The starting design was a 118-residue nanobody modelled against urease subunit gamma. All structures and outcomes here reflect a computational prediction of the interface, not a laboratory measurement.

Target sequence: MRLTPSDQEKLLLSVAGMVARDRLARGVRLNHPEAVALLATWVLERARDGDASVEQLMDDGRRVLTREQLMDGIPELLDEVQVEATFPDGRKLVTLHHPVA

Starting nanobody: QVQLQESGGGLVQPGGSLRLSCAASGSLSSNNAMGWYRQVPGKERELVATITSDGSTHFADSARGRFTISRGNAKNTVYLQMNNLKPEDTAVYYCWSLDMDGPDGNTWGQGTQVTVSS

Predicted structure:
Amino acid sequence: MRLTPSDQEKLLLSVAGMVARDRLARGVRLNHPEAVALLATWVLERARDGDASVEQLMDDGRRVLTREQLMDGIPELLDEVQVEATFPDGRKLVTLHHPVA
Amino acid sequence: QVQLQESGGGLVQPGGSLRLSCAASGSLSSNNAMGWYRQVPGKERELVATITSDGSTHFADSARGRFTISRGNAKNTVYLQMNNLKPEDTAVYYCWSLDMDGPDGNTWGQGTQVTVSS
Repeated sequence: MRLTPSDQEKLLLSVAGMVARDRLARGVRLNHPEAVALLATWVLERARDGDASVEQLMDDGRRVLTREQLMDGIPELLDEVQVEATFPDGRKLVTLHHPVA
Repeated sequence: QVQLQESGGGLVQPGGSLRLSCAASGSLSSNNAMGWYRQVPGKERELVATITSDGSTHFADSARGRFTISRGNAKNTVYLQMNNLKPEDTAVYYCWSLDMDGPDGNTWGQGTQVTVSS
């Protein structure tokens, strides 16, 4: 089976998000790529649900992860996370600024 | 949004037992994890135990063998049975939940104090 590069990226992100959530459920603090994948997949699922605006997701995104769930230094590395997400009315860019305080 | 309410904390002598309860209300997805973290003042919050909706459990080394975690029949309540308590178990215990499939992030309770002292 052959996947396009875009299909491969979407599959990898989805799997990484699942892995990150499973690691949180097991009490493992996330590294940088795991945190990014969790935040990005959270945006994608919320956009698909369609019950929040871009502005609402940018605000809510500050409450998805806490410092205690991340390895030391990771909150400071999460300056911006940008995700192009599909909403019911079209594709839009969601940028999470400093998602972990 | 999920809301969590802890109960069962208190003062107990070394070697004693306590059972903590946490009830979740609101929209907790069917594929979730619940559990307990604890925090001693001046230290980072640390994991104690987790249980997934399918019943799989995980324990920190400090709790393994002494604590058990279980869910109520409706799966929206989690219990932490703490046996053979030691002074180093003194902490604020926070209930925690995670939606493993969906858009909801972590949710924390307000905490319940457990004090182990003679």

Numbering is sequential along each chain, not by antibody convention. The binder gathered around a target helix, with Ala33 and Thr50 meeting its Ala25, His58 its Arg26, and Trp96, Leu98 and Met100 the stretch from Arg21 to Ala25. CDR3 also reached the target's Trp42 and Gln69, while framework Glu44 formed a salt bridge with the target's Arg29. Below, replaced residues are always the binder's and their contact partners the target's.

The first round made L98G in CDR3, where leucine lay against Arg21, Leu24 and Ala25. The variant was predicted to rank below the running best, then the starting design. It had no reliable placement, probably because glycine left that hydrophobic patch uncovered.

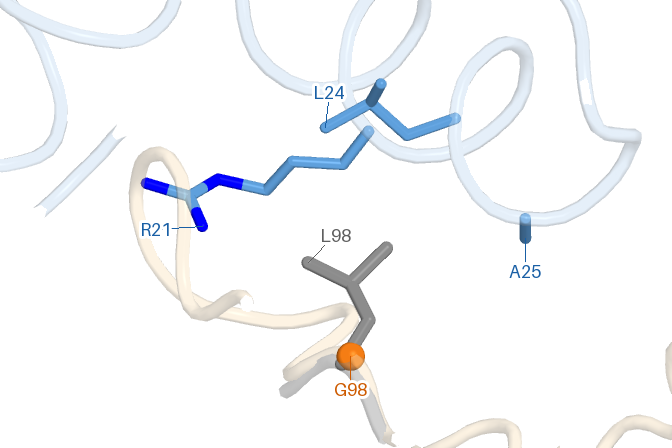
L98G overlaid on the earlier pose near Arg21, Leu24 and Ala25, with the old side chain gray, the new one orange and target residues blue. Dashes in these pictures mark polar contacts in a single prediction; only those that persist from model to model count as bonds in the text.

Round two combined T52G, L98R and N106L. CDR2's Thr52 had grazed Ala25, Leu98 had covered the helix, and CDR3's Asn106 had hydrogen-bonded to Gln69 and the Val64 backbone. In the model, the variant underperformed the running best. Its position was uncertain, and no single replacement could be blamed.

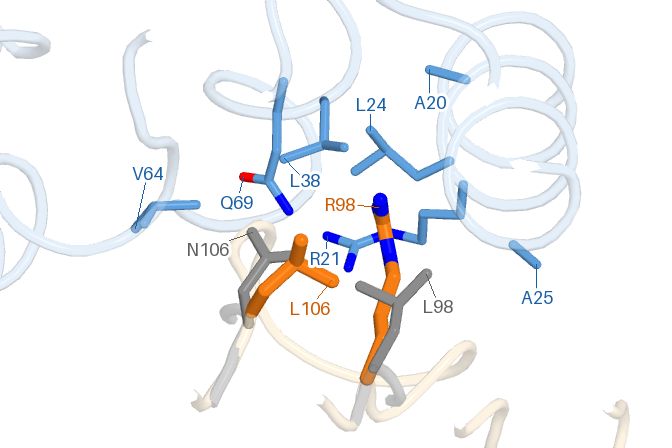
N106L and L98R overlaid on the earlier pose near Arg21, Leu24, Val64 and Gln69.

Round three introduced D104R, at a CDR3 aspartate that only brushed Arg21 and Trp42. The change was predicted to help binding and was kept. Arg104 formed a salt bridge with Asp49, and the binder's Met100 gained contact with Arg21 as Gly102 lost its backbone hydrogen bond there. Reversing the charge plausibly suited this acidic part of the target.

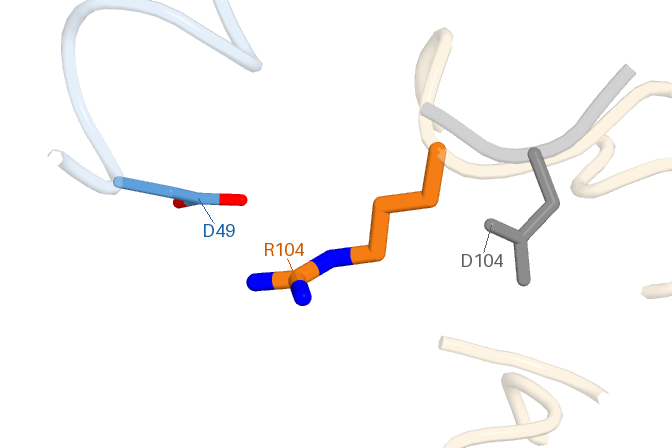
D104R beside the target's Asp49.

Round four tested D99L, where the aspartate had marginal contact with Arg21. The computed verdict was detrimental. Leucine stayed just as peripheral, so the contacts did not explain the loss.

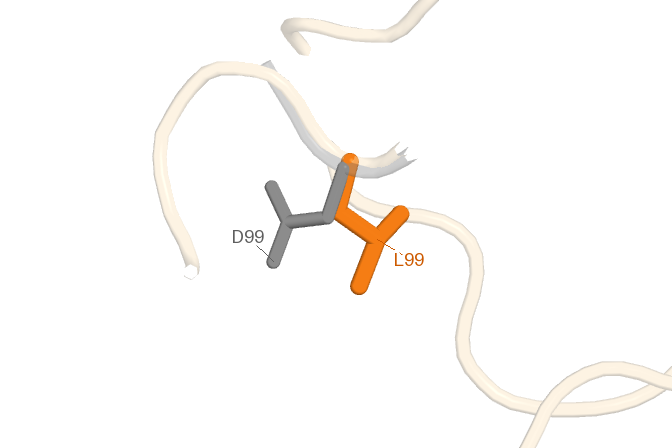
D99L, with no target residue near enough to draw.

Round five joined G102S, P103W and N106R. Gly102 had skimmed Arg21, Pro103 had met Glu45 and made a backbone hydrogen bond to Trp42, and Asn106 had bonded to Val64 and Gln69. Predicted association was strongly disfavored relative to the running best. No dependable arrangement emerged; added bulk and lost hydrogen bonds were both possible causes.

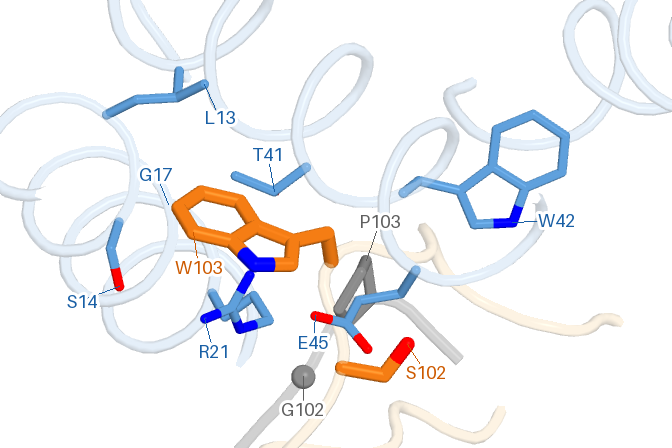
P103W and G102S overlaid on the earlier pose near Arg21, Trp42 and Glu45.

Round six applied L98G, D101S and G102A, replacing the helix-covering leucine and two residues at the fringe of Arg21. This binder was expected to rank far below the running best. It could not be placed with confidence, echoing L98G alone, although the other replacements may have contributed.

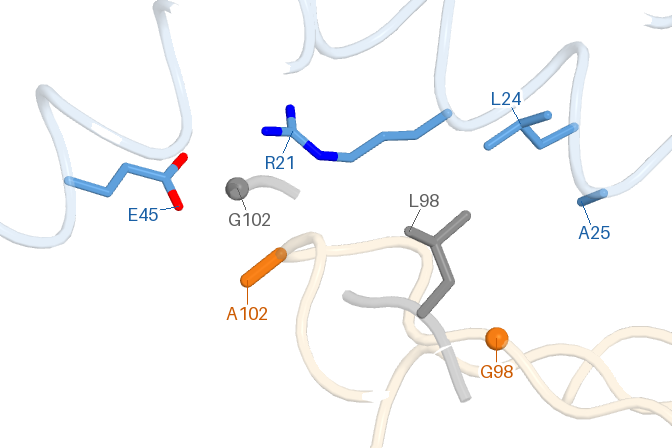
L98G and G102A near Arg21, Leu24, Ala25 and Glu45.

Round seven tried L98R by itself, at the leucine contacting Arg21, Leu24 and Ala25. The modelled variant badly underperformed the running best. It found no settled orientation, perhaps because a positive charge suited neither the nonpolar patch nor the adjacent Arg21.

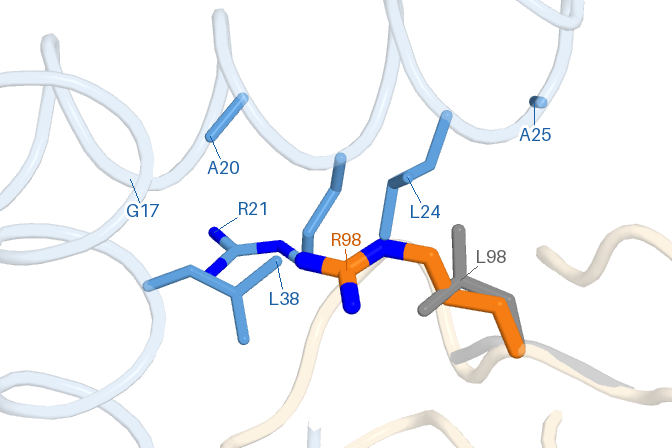
L98R overlaid on the earlier pose near Arg21, Leu24 and Ala25.

Round eight brought together T52S, G102N and R104T. Thr52 and Gly102 had lightly touched Ala25 and Arg21 respectively, and Arg104 had paired with Asp49. The set was predicted to help binding, and all three were carried forward. Ser52 remained marginal, Asn102 brushed Arg21 and Glu45, and Thr104 grazed Trp42 and Arg46. With the salt bridge and Pro103's hydrogen bond to Trp42 both gone, the contacts offered no clear reason for the gain.

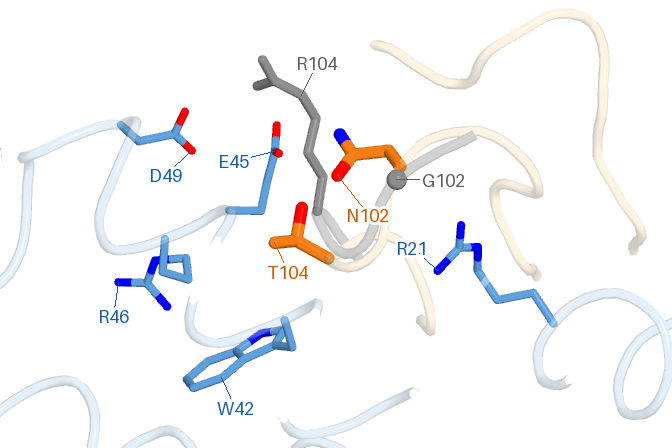
R104T and G102N near Arg21, Trp42, Glu45, Arg46 and Asp49.

Round nine made the reversion N102G, removing light contacts with Arg21 and Glu45. The prediction was strongly detrimental. Glycine held no persistent contact, while the binder's Met100 lost a backbone hydrogen bond to Arg21 and Pro103 lost touch with Thr41. Asparagine may have steadied this version of the loop, although earlier versions had accommodated glycine.

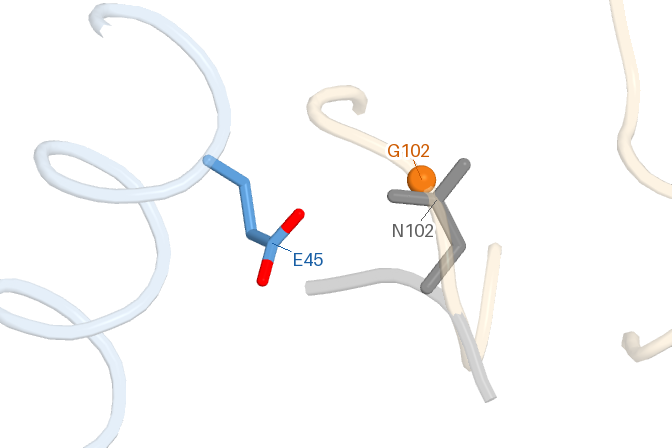
N102G beside the target's Glu45.

In round ten, T104D restored aspartate where threonine had skimmed Trp42 and Arg46. Computed association was heavily disfavored relative to the running best. The docking became uncertain. Repulsion from the target's Glu45 and Asp49 would fit both this and round three, though the starting design had docked with aspartate here.

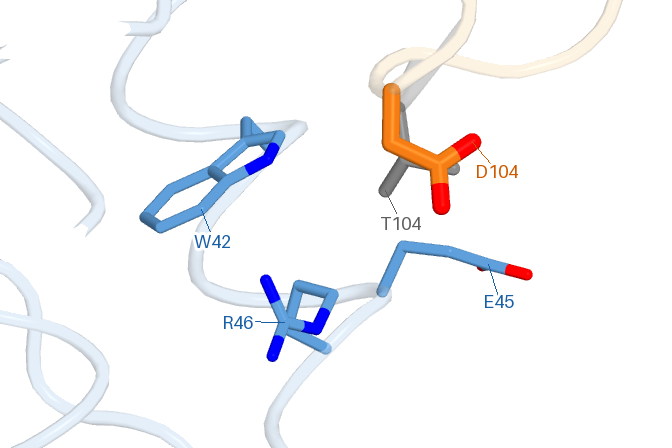
T104D near Trp42, Glu45 and Arg46.

Round eleven combined L98M, N102D and P103I. Leu98 had rested on Arg21 and Leu24, Asn102 had brushed Arg21 and Glu45, and Pro103 had lain against Thr41 and Glu45. The variant was predicted to fall far below the running best. No credible complex resulted, and the effects of charge and shape could not be separated.

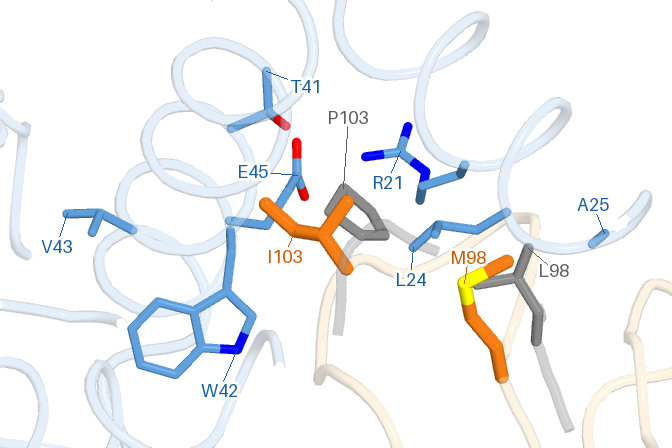
P103I and L98M near Arg21, Leu24, Thr41 and Glu45.

Round twelve examined N106T, at the asparagine bonded to Gln69 and the Val64 backbone. In the model it greatly underperformed the running best. Its placement was unresolved, suggesting that threonine, though polar, lacked the amide's reach and geometry.

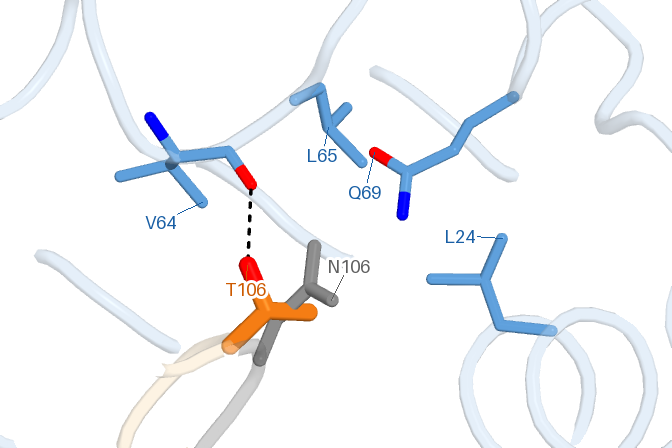
N106T near Val64 and Gln69.

Round thirteen made S52T, M100E and P103Y. Ser52 had grazed Ala25 and Pro103 had met Thr41 and Glu45, while Met100 had covered Arg21, Asp22 and Ala25 and made a backbone hydrogen bond to Arg21. These changes were predicted to hurt binding severely. The binder had no well-defined position. Glutamate beside Asp22 and a bulky tyrosine were both suspects, but neither was tested alone.

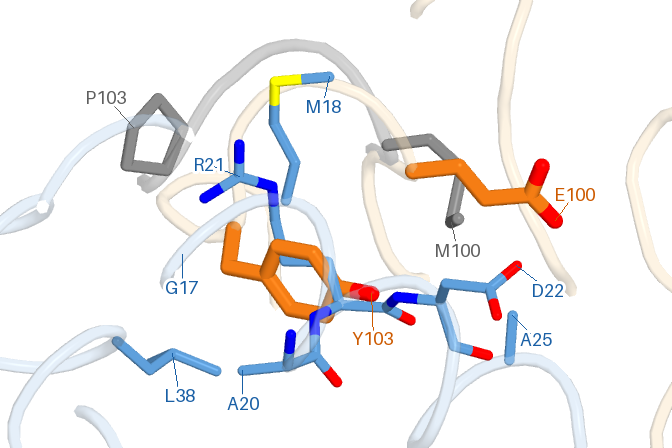
P103Y and M100E overlaid on the earlier pose near Arg21, Asp22 and Ala25.

Round fourteen tested H58E, P103A and T104F. CDR2's His58 had lain against Arg26 and Gly27, Pro103 against Thr41 and Glu45, and Thr104 loosely by Trp42 and Arg46. The computed verdict was unfavorable. Glu58 retained only Arg26, without a salt bridge; Ala103 met Trp42 and made a backbone hydrogen bond to Glu45; and Phe104 leaned on Arg46. These contacts singled out no cause.

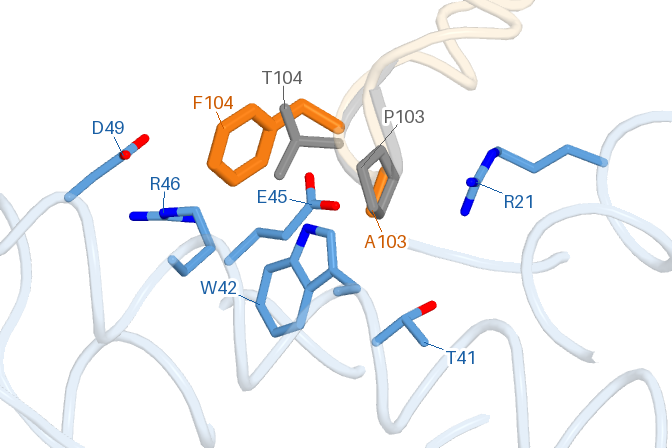
P103A and T104F near Thr41, Trp42, Glu45 and Arg46.

Round fifteen introduced L98Y, where leucine sat against Arg21 and Leu24. Modelled association was much less favorable than for the running best. No trustworthy orientation appeared. Taken with glycine and arginine, this suggested a site requiring a nonpolar side chain of roughly leucine's size and shape.

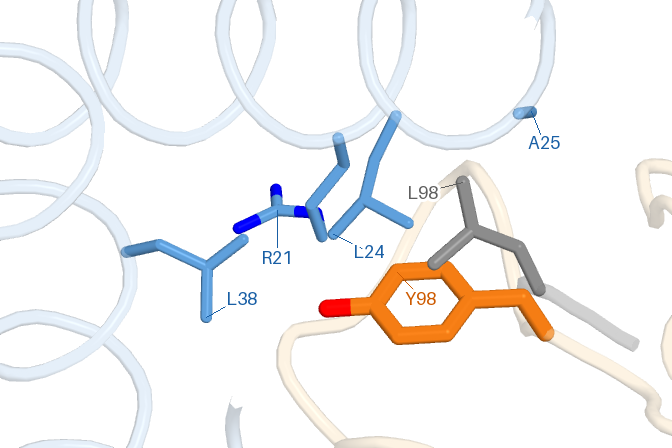
L98Y near Arg21, Leu24, Ala25 and Leu38.

Round sixteen tried S52V, at the serine just reaching Ala25. The binder was predicted to rank above the running best, and valine was kept. Val52 nestled against Ala25, whose methyl group probably preferred a nonpolar neighbor. Contacts with Arg21 also shifted: the binder's Asp101 gained a backbone hydrogen bond and Pro103 moved against it, while Met100 lost its packing there.

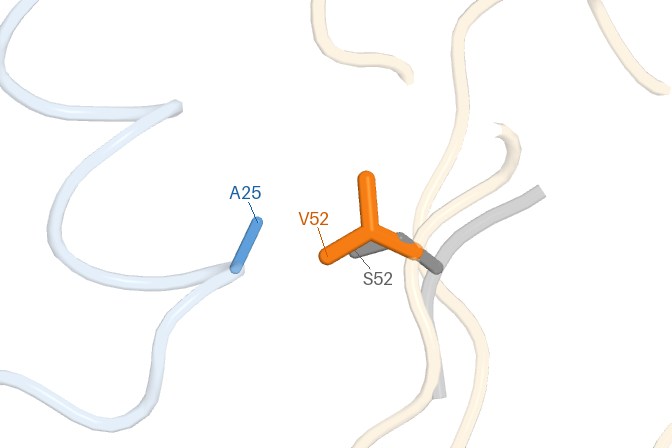
S52V beside the target's Ala25.

Round seventeen made P103N, where proline contacted Arg21, Thr41 and Glu45. The variant was computed to underperform the running best by a wide margin. Asn103 touched Arg21 and Trp42 and hydrogen-bonded to Thr41 and the Leu38 backbone, but the binder's Asp101 lost its bond to Arg21. The new bonds perhaps could not make up for proline's compact shape and its restraint of the loop.

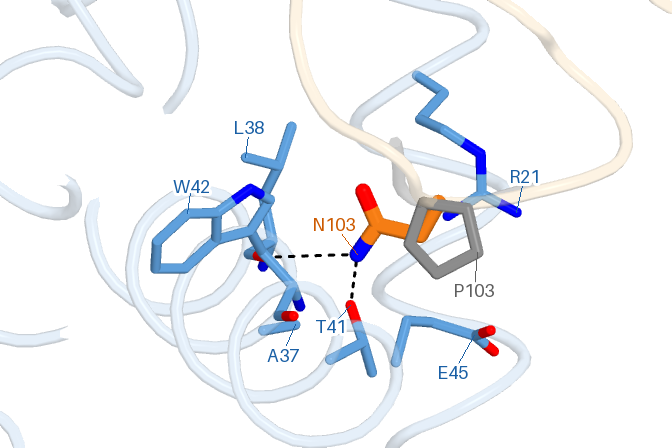
P103N near Arg21, Leu38, Thr41, Trp42 and Glu45.

The best design overall came from round sixteen and differed from the start by T52V, G102N and D104T. It was predicted to bind far better than the start, with moderate confidence in its interface.

Final nanobody: QVQLQESGGGLVQPGGSLRLSCAASGSLSSNNAMGWYRQVPGKERELVATIVSDGSTHFADSARGRFTISRGNAKNTVYLQMNNLKPEDTAVYYCWSLDMDNPTGNTWGQGTQVTVSS

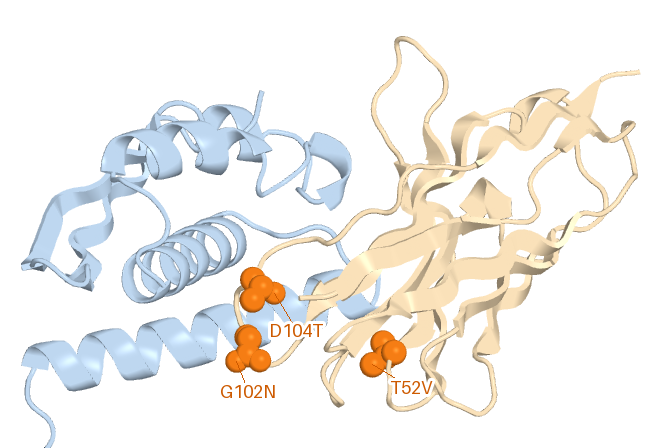
The final complex, with the target pale blue, the binder pale orange and side chains differing from the start as orange spheres.

Against this target, the predictions favored largely nonpolar coverage of the helix from Arg21 to Arg26. The binder supplied it through Leu98 against Arg21 and Leu24, and through Ala33, Val52 and Met100 around Ala25. Hydrogen bonds framed this patch, running from the binder's Thr50 and His58 to the helix backbone, from the backbones of Met100 and Asp101 to Arg21, and from the Asn106 amide to the target's Val64 and Gln69. Within CDR3, the predictions preferred asparagine at 102 and proline at 103, with threonine serving at 104 even without a salt bridge. They argued against glycine, arginine or tyrosine at 98, leucine at 99, a negative charge at 104, shortening Asn106, and trading Pro103 for extra hydrogen bonds.